User: The target is the DRBM domain of putative protein A464R from Paramecium bursaria Chlorella virus 1.

Target sequence: NYKDRLLKHTRKVELPRPEFVSVFEKGGANPSFIVDVVINGQKISTGTGKSRKDAEQNASKIALHTMGV

Starting minibinder: MSERVKKLVKKSEEIKDKIAKATSVEEALKLIVEVMEALSEAELPSDAHDEAMDILTEGEYLAQGNPKKAVPIYKKYLTKAINIIIEGLKKQ

Co-folded model of the target and the binder:
Amino acid sequence: NYKDRLLKHTRKVELPRPEFVSVFEKGGANPSFIVDVVINGQKISTGTGKSRKDAEQNASKIALHTMGV
Amino acid sequence: MSERVKKLVKKSEEIKDKIAKATSVEEALKLIVEVMEALSEAELPSDAHDEAMDILTEGEYLAQGNPKKAVPIYKKYLTKAINIIIEGLKKQ
Repeated sequence: NYKDRLLKHTRKVELPRPEFVSVFEKGGANPSFIVDVVINGQKISTGTGKSRKDAEQNASKIALHTMGV
Repeated sequence: MSERVKKLVKKSEEIKDKIAKATSVEEALKLIVEVMEALSEAELPSDAHDEAMDILTEGEYLAQGNPKKAVPIYKKYLTKAINIIIEGLKKQ
């Protein structure tokens, strides 16, 4: 679970808890979501997905990637 | 082709032109939202919708992982996604 890994990593290195900010939400038959990961007021990554959960996982995966984790 | 579909094709072609002209990550990020709006409005079959979504997701992973090449990566994947939307609309 990439979201869990991100939360654990930020706690380990004493960064503020990541915030997951919705940028785009559309429900219905073909749902679409965009979520930003924000740490310390700075956008670290952006993820898209077919659910809020999927977008958060993808954003967390990218955040860990950019942080070298 | 209905008036709704003609309007959506025209809007999607305009987004495609914006993608071709984009020169910054900030512009690309705004265009991701425009492409997502166009995708939701197009009401494509689930397989085409999912293909476009997967392309956008892959594009974000690749672009954010390679900042030096982010703009061309975004443009490549945004163009692929908007083309799926246009092609899907024209089949309606």

None of these binders has been made or assayed, so all structures and binding effects are predictions.

The first variant has methionine in place of Leu56 and asparagine in place of Tyr61, both in the binder's third helix. Leu56 grazes target Thr48, and Tyr61 rests against target Lys61 and Ile62. How does it fare?

Expert: It is predicted to bind more weakly than the starting design, and its position on the target is uncertain. Losing the aromatic ring over those target side chains may be the cost, but the two replacements cannot be separated.

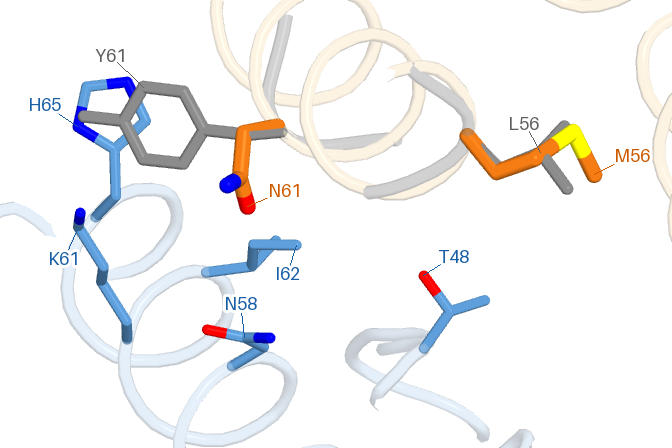
Methionine in place of Leu56 and asparagine in place of Tyr61 are overlaid on the earlier pose, with old side chains gray, new ones orange, and target residues, including Thr48, Lys61 and Ile62, blue. The close-ups each come from a single predicted structure, whose polar contacts are dashed; the text counts only contacts that most of the models share.

User: What about lysine in place of Asp50, a third-helix residue that lightly touches target Lys50?

Expert: The modelled interaction gets weaker, with no dependable binding geometry. A positive charge replaces a negative one beside a target lysine, so repulsion is a likely cause.

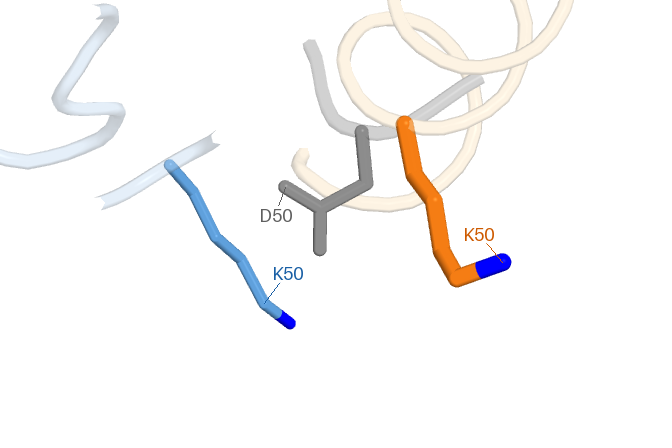
Lysine in place of Asp50 is shown with target Lys50.

User: Next come aspartate in place of Glu60 and leucine in place of Gln64, on the same helix. Glu60 lies against target Thr46 and Gly47 and hydrogen-bonds to the Thr48 backbone. Gln64 bonds to the target's Thr46 backbone and touches Ile62.

Expert: This pair comes out behind in the prediction and cannot be placed reliably. Leucine's side chain cannot hydrogen-bond and aspartate has a shorter reach, so either could loosen the hold on the target's backbone.

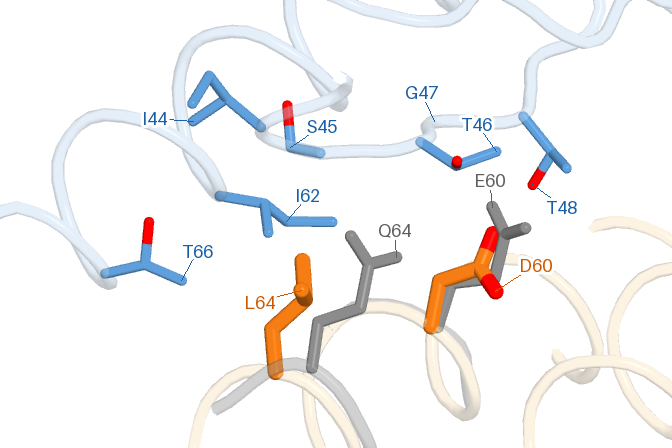
Aspartate in place of Glu60 and leucine in place of Gln64 are overlaid on the earlier pose near target Thr46, Thr48 and Ile62.

User: And asparagine in place of Thr57, which hydrogen-bonds from the third helix to target Thr48?

Expert: That is expected to reduce affinity. Asparagine bonds to both the side chain and backbone of target Thr48, and some contacts appear elsewhere. However, binder Glu60 and Gln64 lose their bonds to the target's backbone, and Met36 leaves target Phe24. The local gain seems to disturb the wider fit.

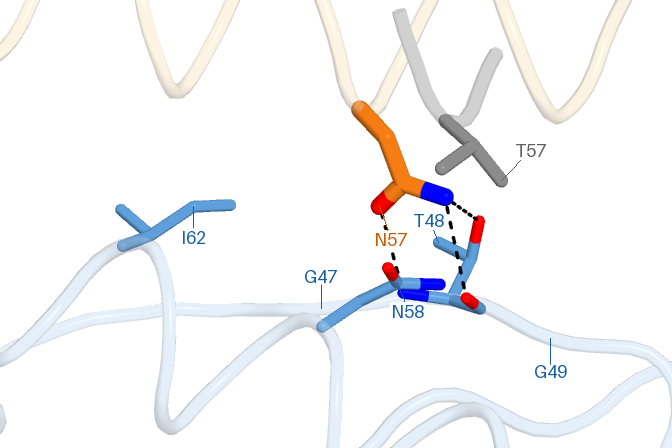
Asparagine in place of Thr57 appears with target Gly47, Thr48 and Gly49.

User: In the second helix, what of phenylalanine in place of Met36 with tyrosine in place of Glu37? Both old residues touch target Phe24, and Met36 also meets its Ser32 and Ile34.

Expert: Predicted binding is far weaker, and no clear pose emerges. Two rigid rings may crowd a strand surface that flexible side chains can follow, though neither can be blamed individually.

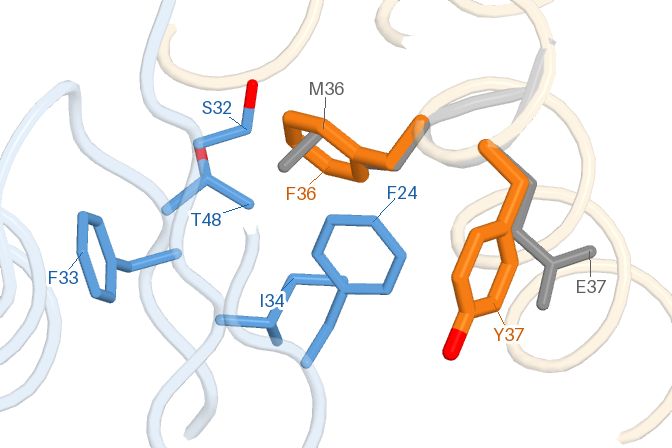
Phenylalanine in place of Met36 and tyrosine in place of Glu37 are overlaid on the earlier pose by target Phe24, Ser32 and Ile34.

User: Another variant has valine in place of Ile32, which brushes target Ile34 from the second helix, and arginine in place of Glu60, which lies along target Thr46 to Thr48.

Expert: It falls far behind in the prediction, without a trustworthy placement. Valine may offer too little reach, or the long, positive arginine may fit poorly against the target strand.

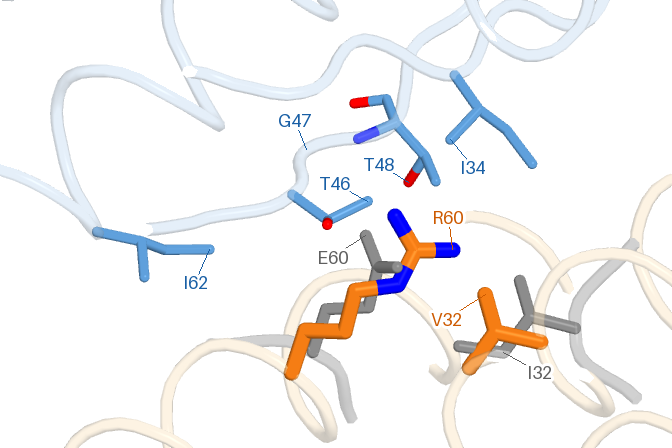
Valine in place of Ile32 and arginine in place of Glu60 are drawn with target Ile34, Thr46 and Thr48.

User: What does methionine in place of Val33 do? This second-helix valine only skims target Val23 and Ile34.

Expert: Expected affinity is about the same, so valine stays. Methionine reaches target Phe24, while binder Glu60 loses its bond to the target's Thr48 backbone. The gain and loss may cancel.

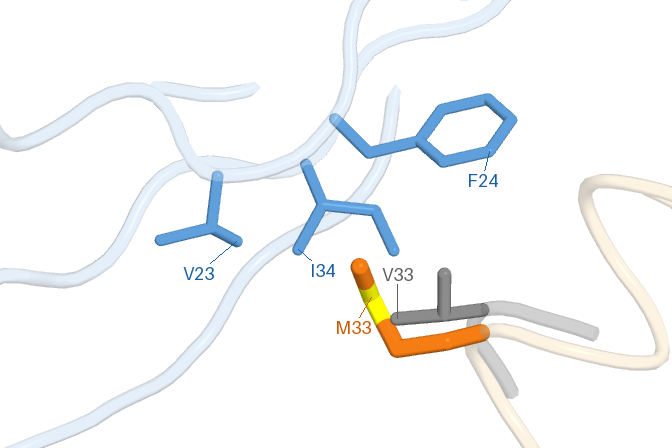
Methionine in place of Val33 is shown near target Val23, Phe24 and Ile34.

User: Consider glutamine in place of both Asp54 and Glu60 in the third helix. Asp54 has no consistent target partner, whereas Glu60 bonds to the backbone of target Thr48.

Expert: The variant is predicted to bind more weakly, and its contacts are uncertain. Position 60 is nearer the target, but removing two negative charges could also lessen attraction to this lysine-rich domain.

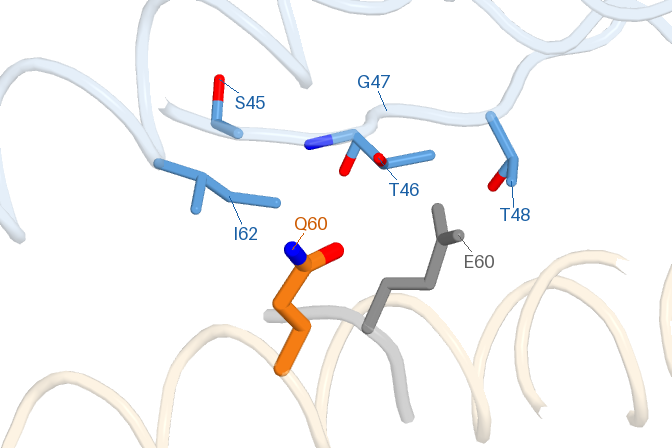
Glutamine in place of Glu60 appears beside target Thr46, Gly47 and Thr48.

User: What if phenylalanine in place of Met36 comes with glutamine in place of Tyr61? Met36 covers target Phe24, Ser32 and Ile34, and Tyr61 covers target Lys61 and Ile62.

Expert: The modelled interaction gets much weaker, leaving the pose unresolved. Both variants with phenylalanine at 36 fare very poorly, which suggests the ring does not fit, although neither isolates it. The starting design remains the best design so far.

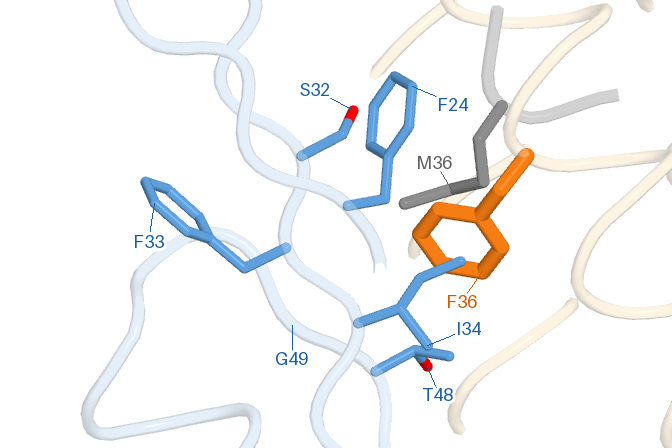
Phenylalanine in place of Met36 is drawn with target Phe24, Ser32 and Ile34.

User: How about leucine in place of Ile32, with its faint contact to target Ile34?

Expert: This comes out ahead in the prediction and becomes the best design so far. Leucine settles against target Ile34 and Thr48. Binder Met36 also reaches Thr48, and binder His49 adds a hydrogen bond to the backbone of target Pro31. Leucine is the same size as isoleucine but branches farther from the backbone, which probably fills this space better.

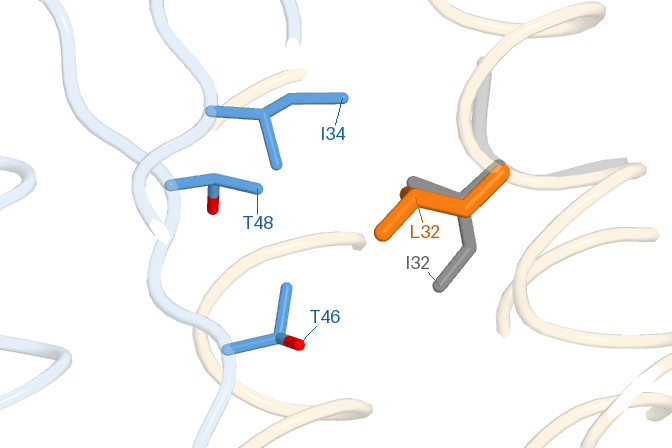
Leucine in place of Ile32 is shown with target Ile34, Thr46 and Thr48.

User: With Leu32 kept, the next replacement is threonine in place of Glu60, which in this design only grazes target Thr46, Thr48 and Ile62.

Expert: It is predicted to bind much more tightly, and threonine is carried forward. It touches the same residues just as lightly, and binder Ser40 gains contact with target Phe24, so the contacts hardly explain so large an effect. Perhaps a compact, uncharged side chain is easier to accommodate here.

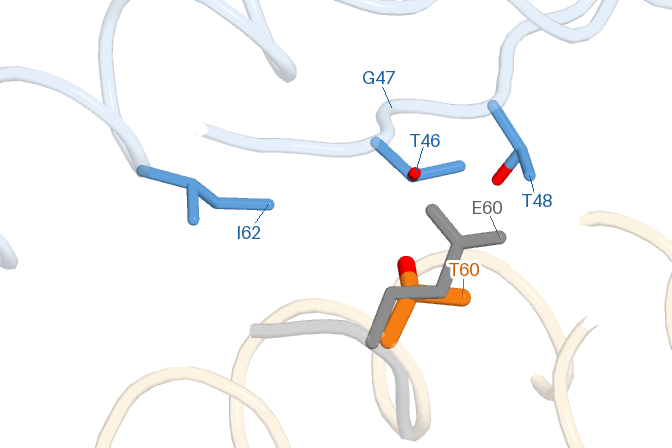
Threonine in place of Glu60 appears with target Thr46, Thr48 and Ile62.

User: Now take threonine in place of His49 and asparagine in place of Thr60. His49, in the third helix, leans on target Asn30 and bonds to the backbones of Asn30 and Pro31. Thr60 has just those light contacts.

Expert: Together they are expected to reduce affinity sharply. Thr49 still touches target Asn30 but loses the hydrogen bonds to that loop. Asn60 gains a bond to the target's Thr46 backbone, yet binder Ser40 leaves target Phe24 and Thr57 loses a backbone bond to target Thr48. A poorer grip on the loop is plausible, but either replacement could be responsible.

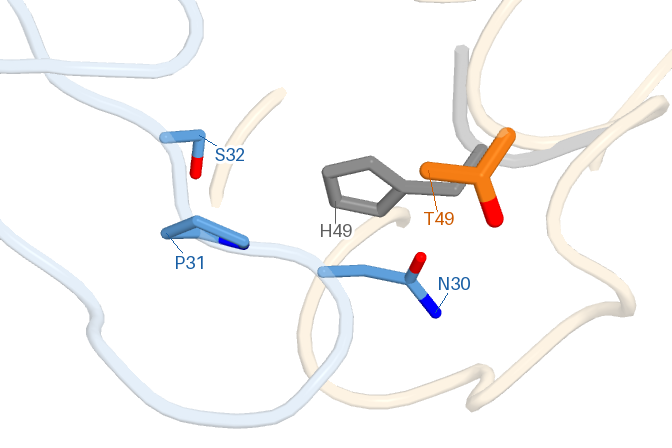
Threonine in place of His49 is drawn beside target Asn30, Pro31 and Ser32.

User: What about phenylalanine in place of His49, at that same loop, with valine in place of Gly65, a third-helix residue just within reach of target His65?

Expert: The modelled interaction gets stronger, and both are kept. Phe49 gives up histidine's hydrogen bonds but lies across target Asn30, Pro31 and Lys50, while Val65 rests on target His65. Binder Val33 now meets target Ile34 and the Glu43 backbone bonds to target Asn30, though Thr57 loses its backbone bond to target Thr48. Added nonpolar contact probably helps, but the share of each replacement is unknown.

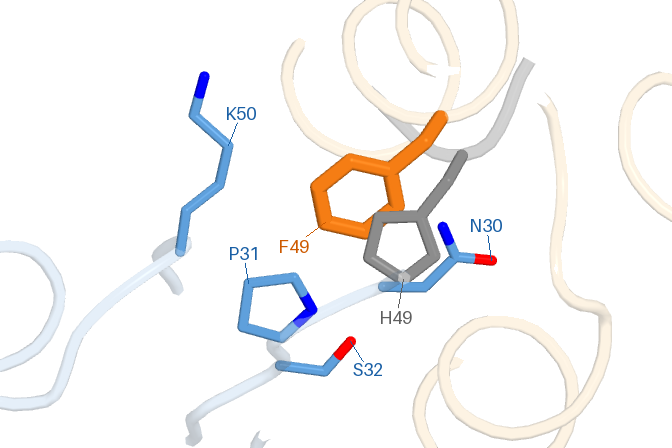
Phenylalanine in place of His49 is shown with target Asn30, Pro31 and Lys50.

User: And glutamine in place of Glu43, the binder loop residue whose backbone bonds to target Asn30?

Expert: The prediction is essentially level, so glutamate stays. The bond persists, presumably because a main-chain contact depends little on the side chain's charge.

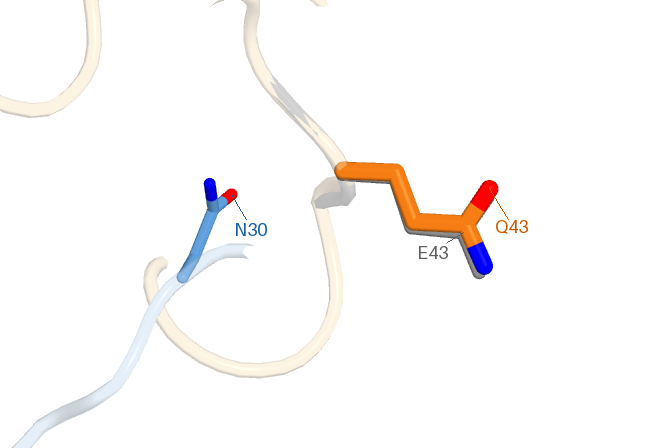
Glutamine in place of Glu43 appears next to target Asn30.

User: What happens with isoleucine in place of Val65, which sits against target His65?

Expert: Predicted binding hardly changes, and valine is retained. Isoleucine meets the same histidine, so its extra carbon apparently adds little.

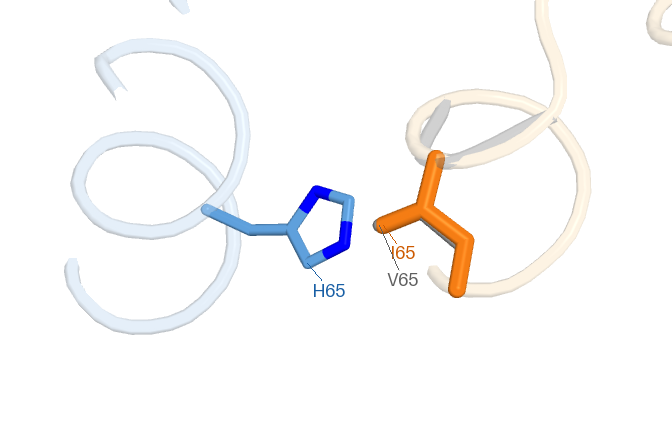
Isoleucine in place of Val65 is drawn with target His65.

User: How does isoleucine in place of Phe49 fare, given that the ring spans target Asn30, Pro31 and Lys50?

Expert: It comes out behind in the prediction. Of those partners it keeps only Asn30. Binder Val33, Ser40 and Glu43 also lose their respective contacts with target Ile34, Phe24 and Asn30. A smaller, branched side chain seems unable to cover what the flat ring does.

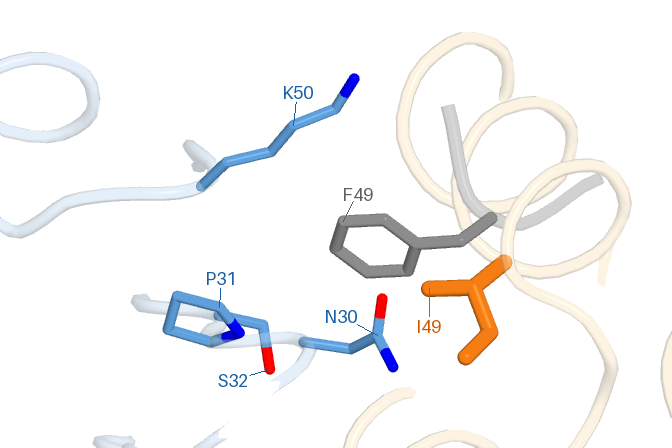
Isoleucine in place of Phe49 is shown near target Asn30, Pro31 and Lys50.

User: What of histidine in place of Ser40 with leucine in place of Phe49? Ser40 touches target Phe24 and Lys26 from the second helix, and Phe49 bridges the target's Asn30 loop and Lys50.

Expert: The pair is expected to reduce affinity. His40 keeps serine's partners and adds packing and a hydrogen bond with target Ser32, but Leu49 reaches only Asn30. The backbones of binder Glu43 and Leu44 release target Asn30, and Val33 leaves target Ile34. The resemblance to isoleucine at 49 points to the missing ring, though the bulkier histidine may contribute.

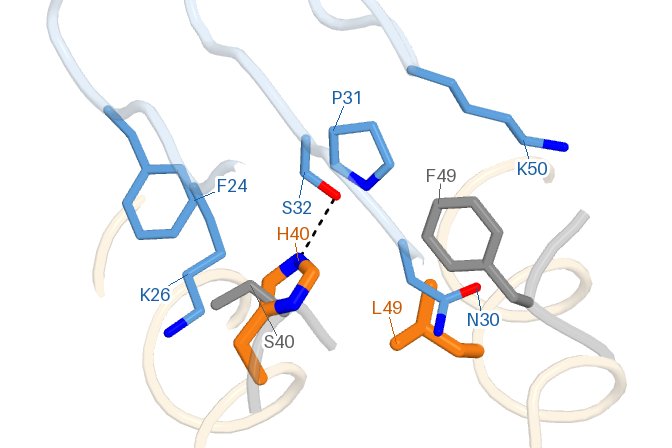
Histidine in place of Ser40 and leucine in place of Phe49 appear with target Phe24, Lys26, Asn30 and Ser32.

User: Which design is best overall?

Expert: It has leucine in place of Ile32, phenylalanine in place of His49, threonine in place of Glu60 and valine in place of Gly65. It is predicted to bind far more tightly than the start, with a confidently modelled interface.

Final sequence: MSERVKKLVKKSEEIKDKIAKATSVEEALKLLVEVMEALSEAELPSDAFDEAMDILTEGTYLAQVNPKKAVPIYKKYLTKAINIIIEGLKKQ

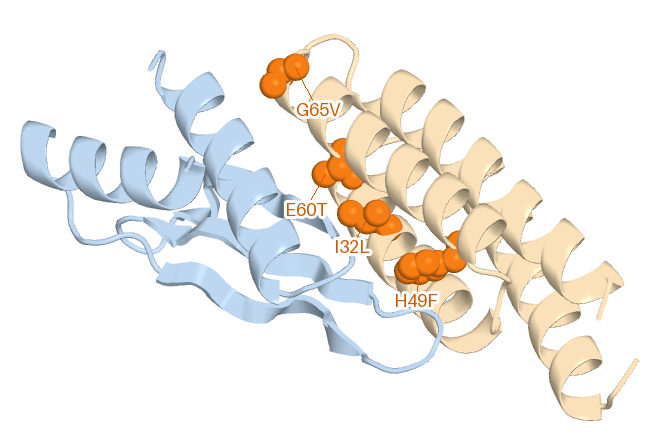
The whole complex shows the target in pale blue and the binder in pale orange, with side chains that differ from the start as orange spheres.

User: What does this target want from a binder?

Expert: On the binder's second helix, the predictions favor nonaromatic, hydrophobic side chains, with Leu32, Val33 and Met36 covering the target strands around Phe24, Ile34 and Thr48. The following loop holds target Asn30 through the backbones of Glu43 and Leu44.

On the third helix, they favor an aromatic ring at 49 against target Asn30, Pro31 and Lys50, and a negative charge at 50, where aspartate forms a salt bridge with that lysine and Met53 packs nearby. Thr57 and Gln64 supply hydrogen bonds to target Thr48 and Thr46, and compact threonine at 60 gives the largest predicted gain. Tyr61 and a modest nonpolar residue at 65 cover the target's helix.

The predictions argue against lysine at 50, asparagine at 57 and nonaromatic side chains at 49. Less certainly, because these come only in pairs, they also disfavor phenylalanine at 36, arginine or aspartate at 60, and small amides in place of Tyr61.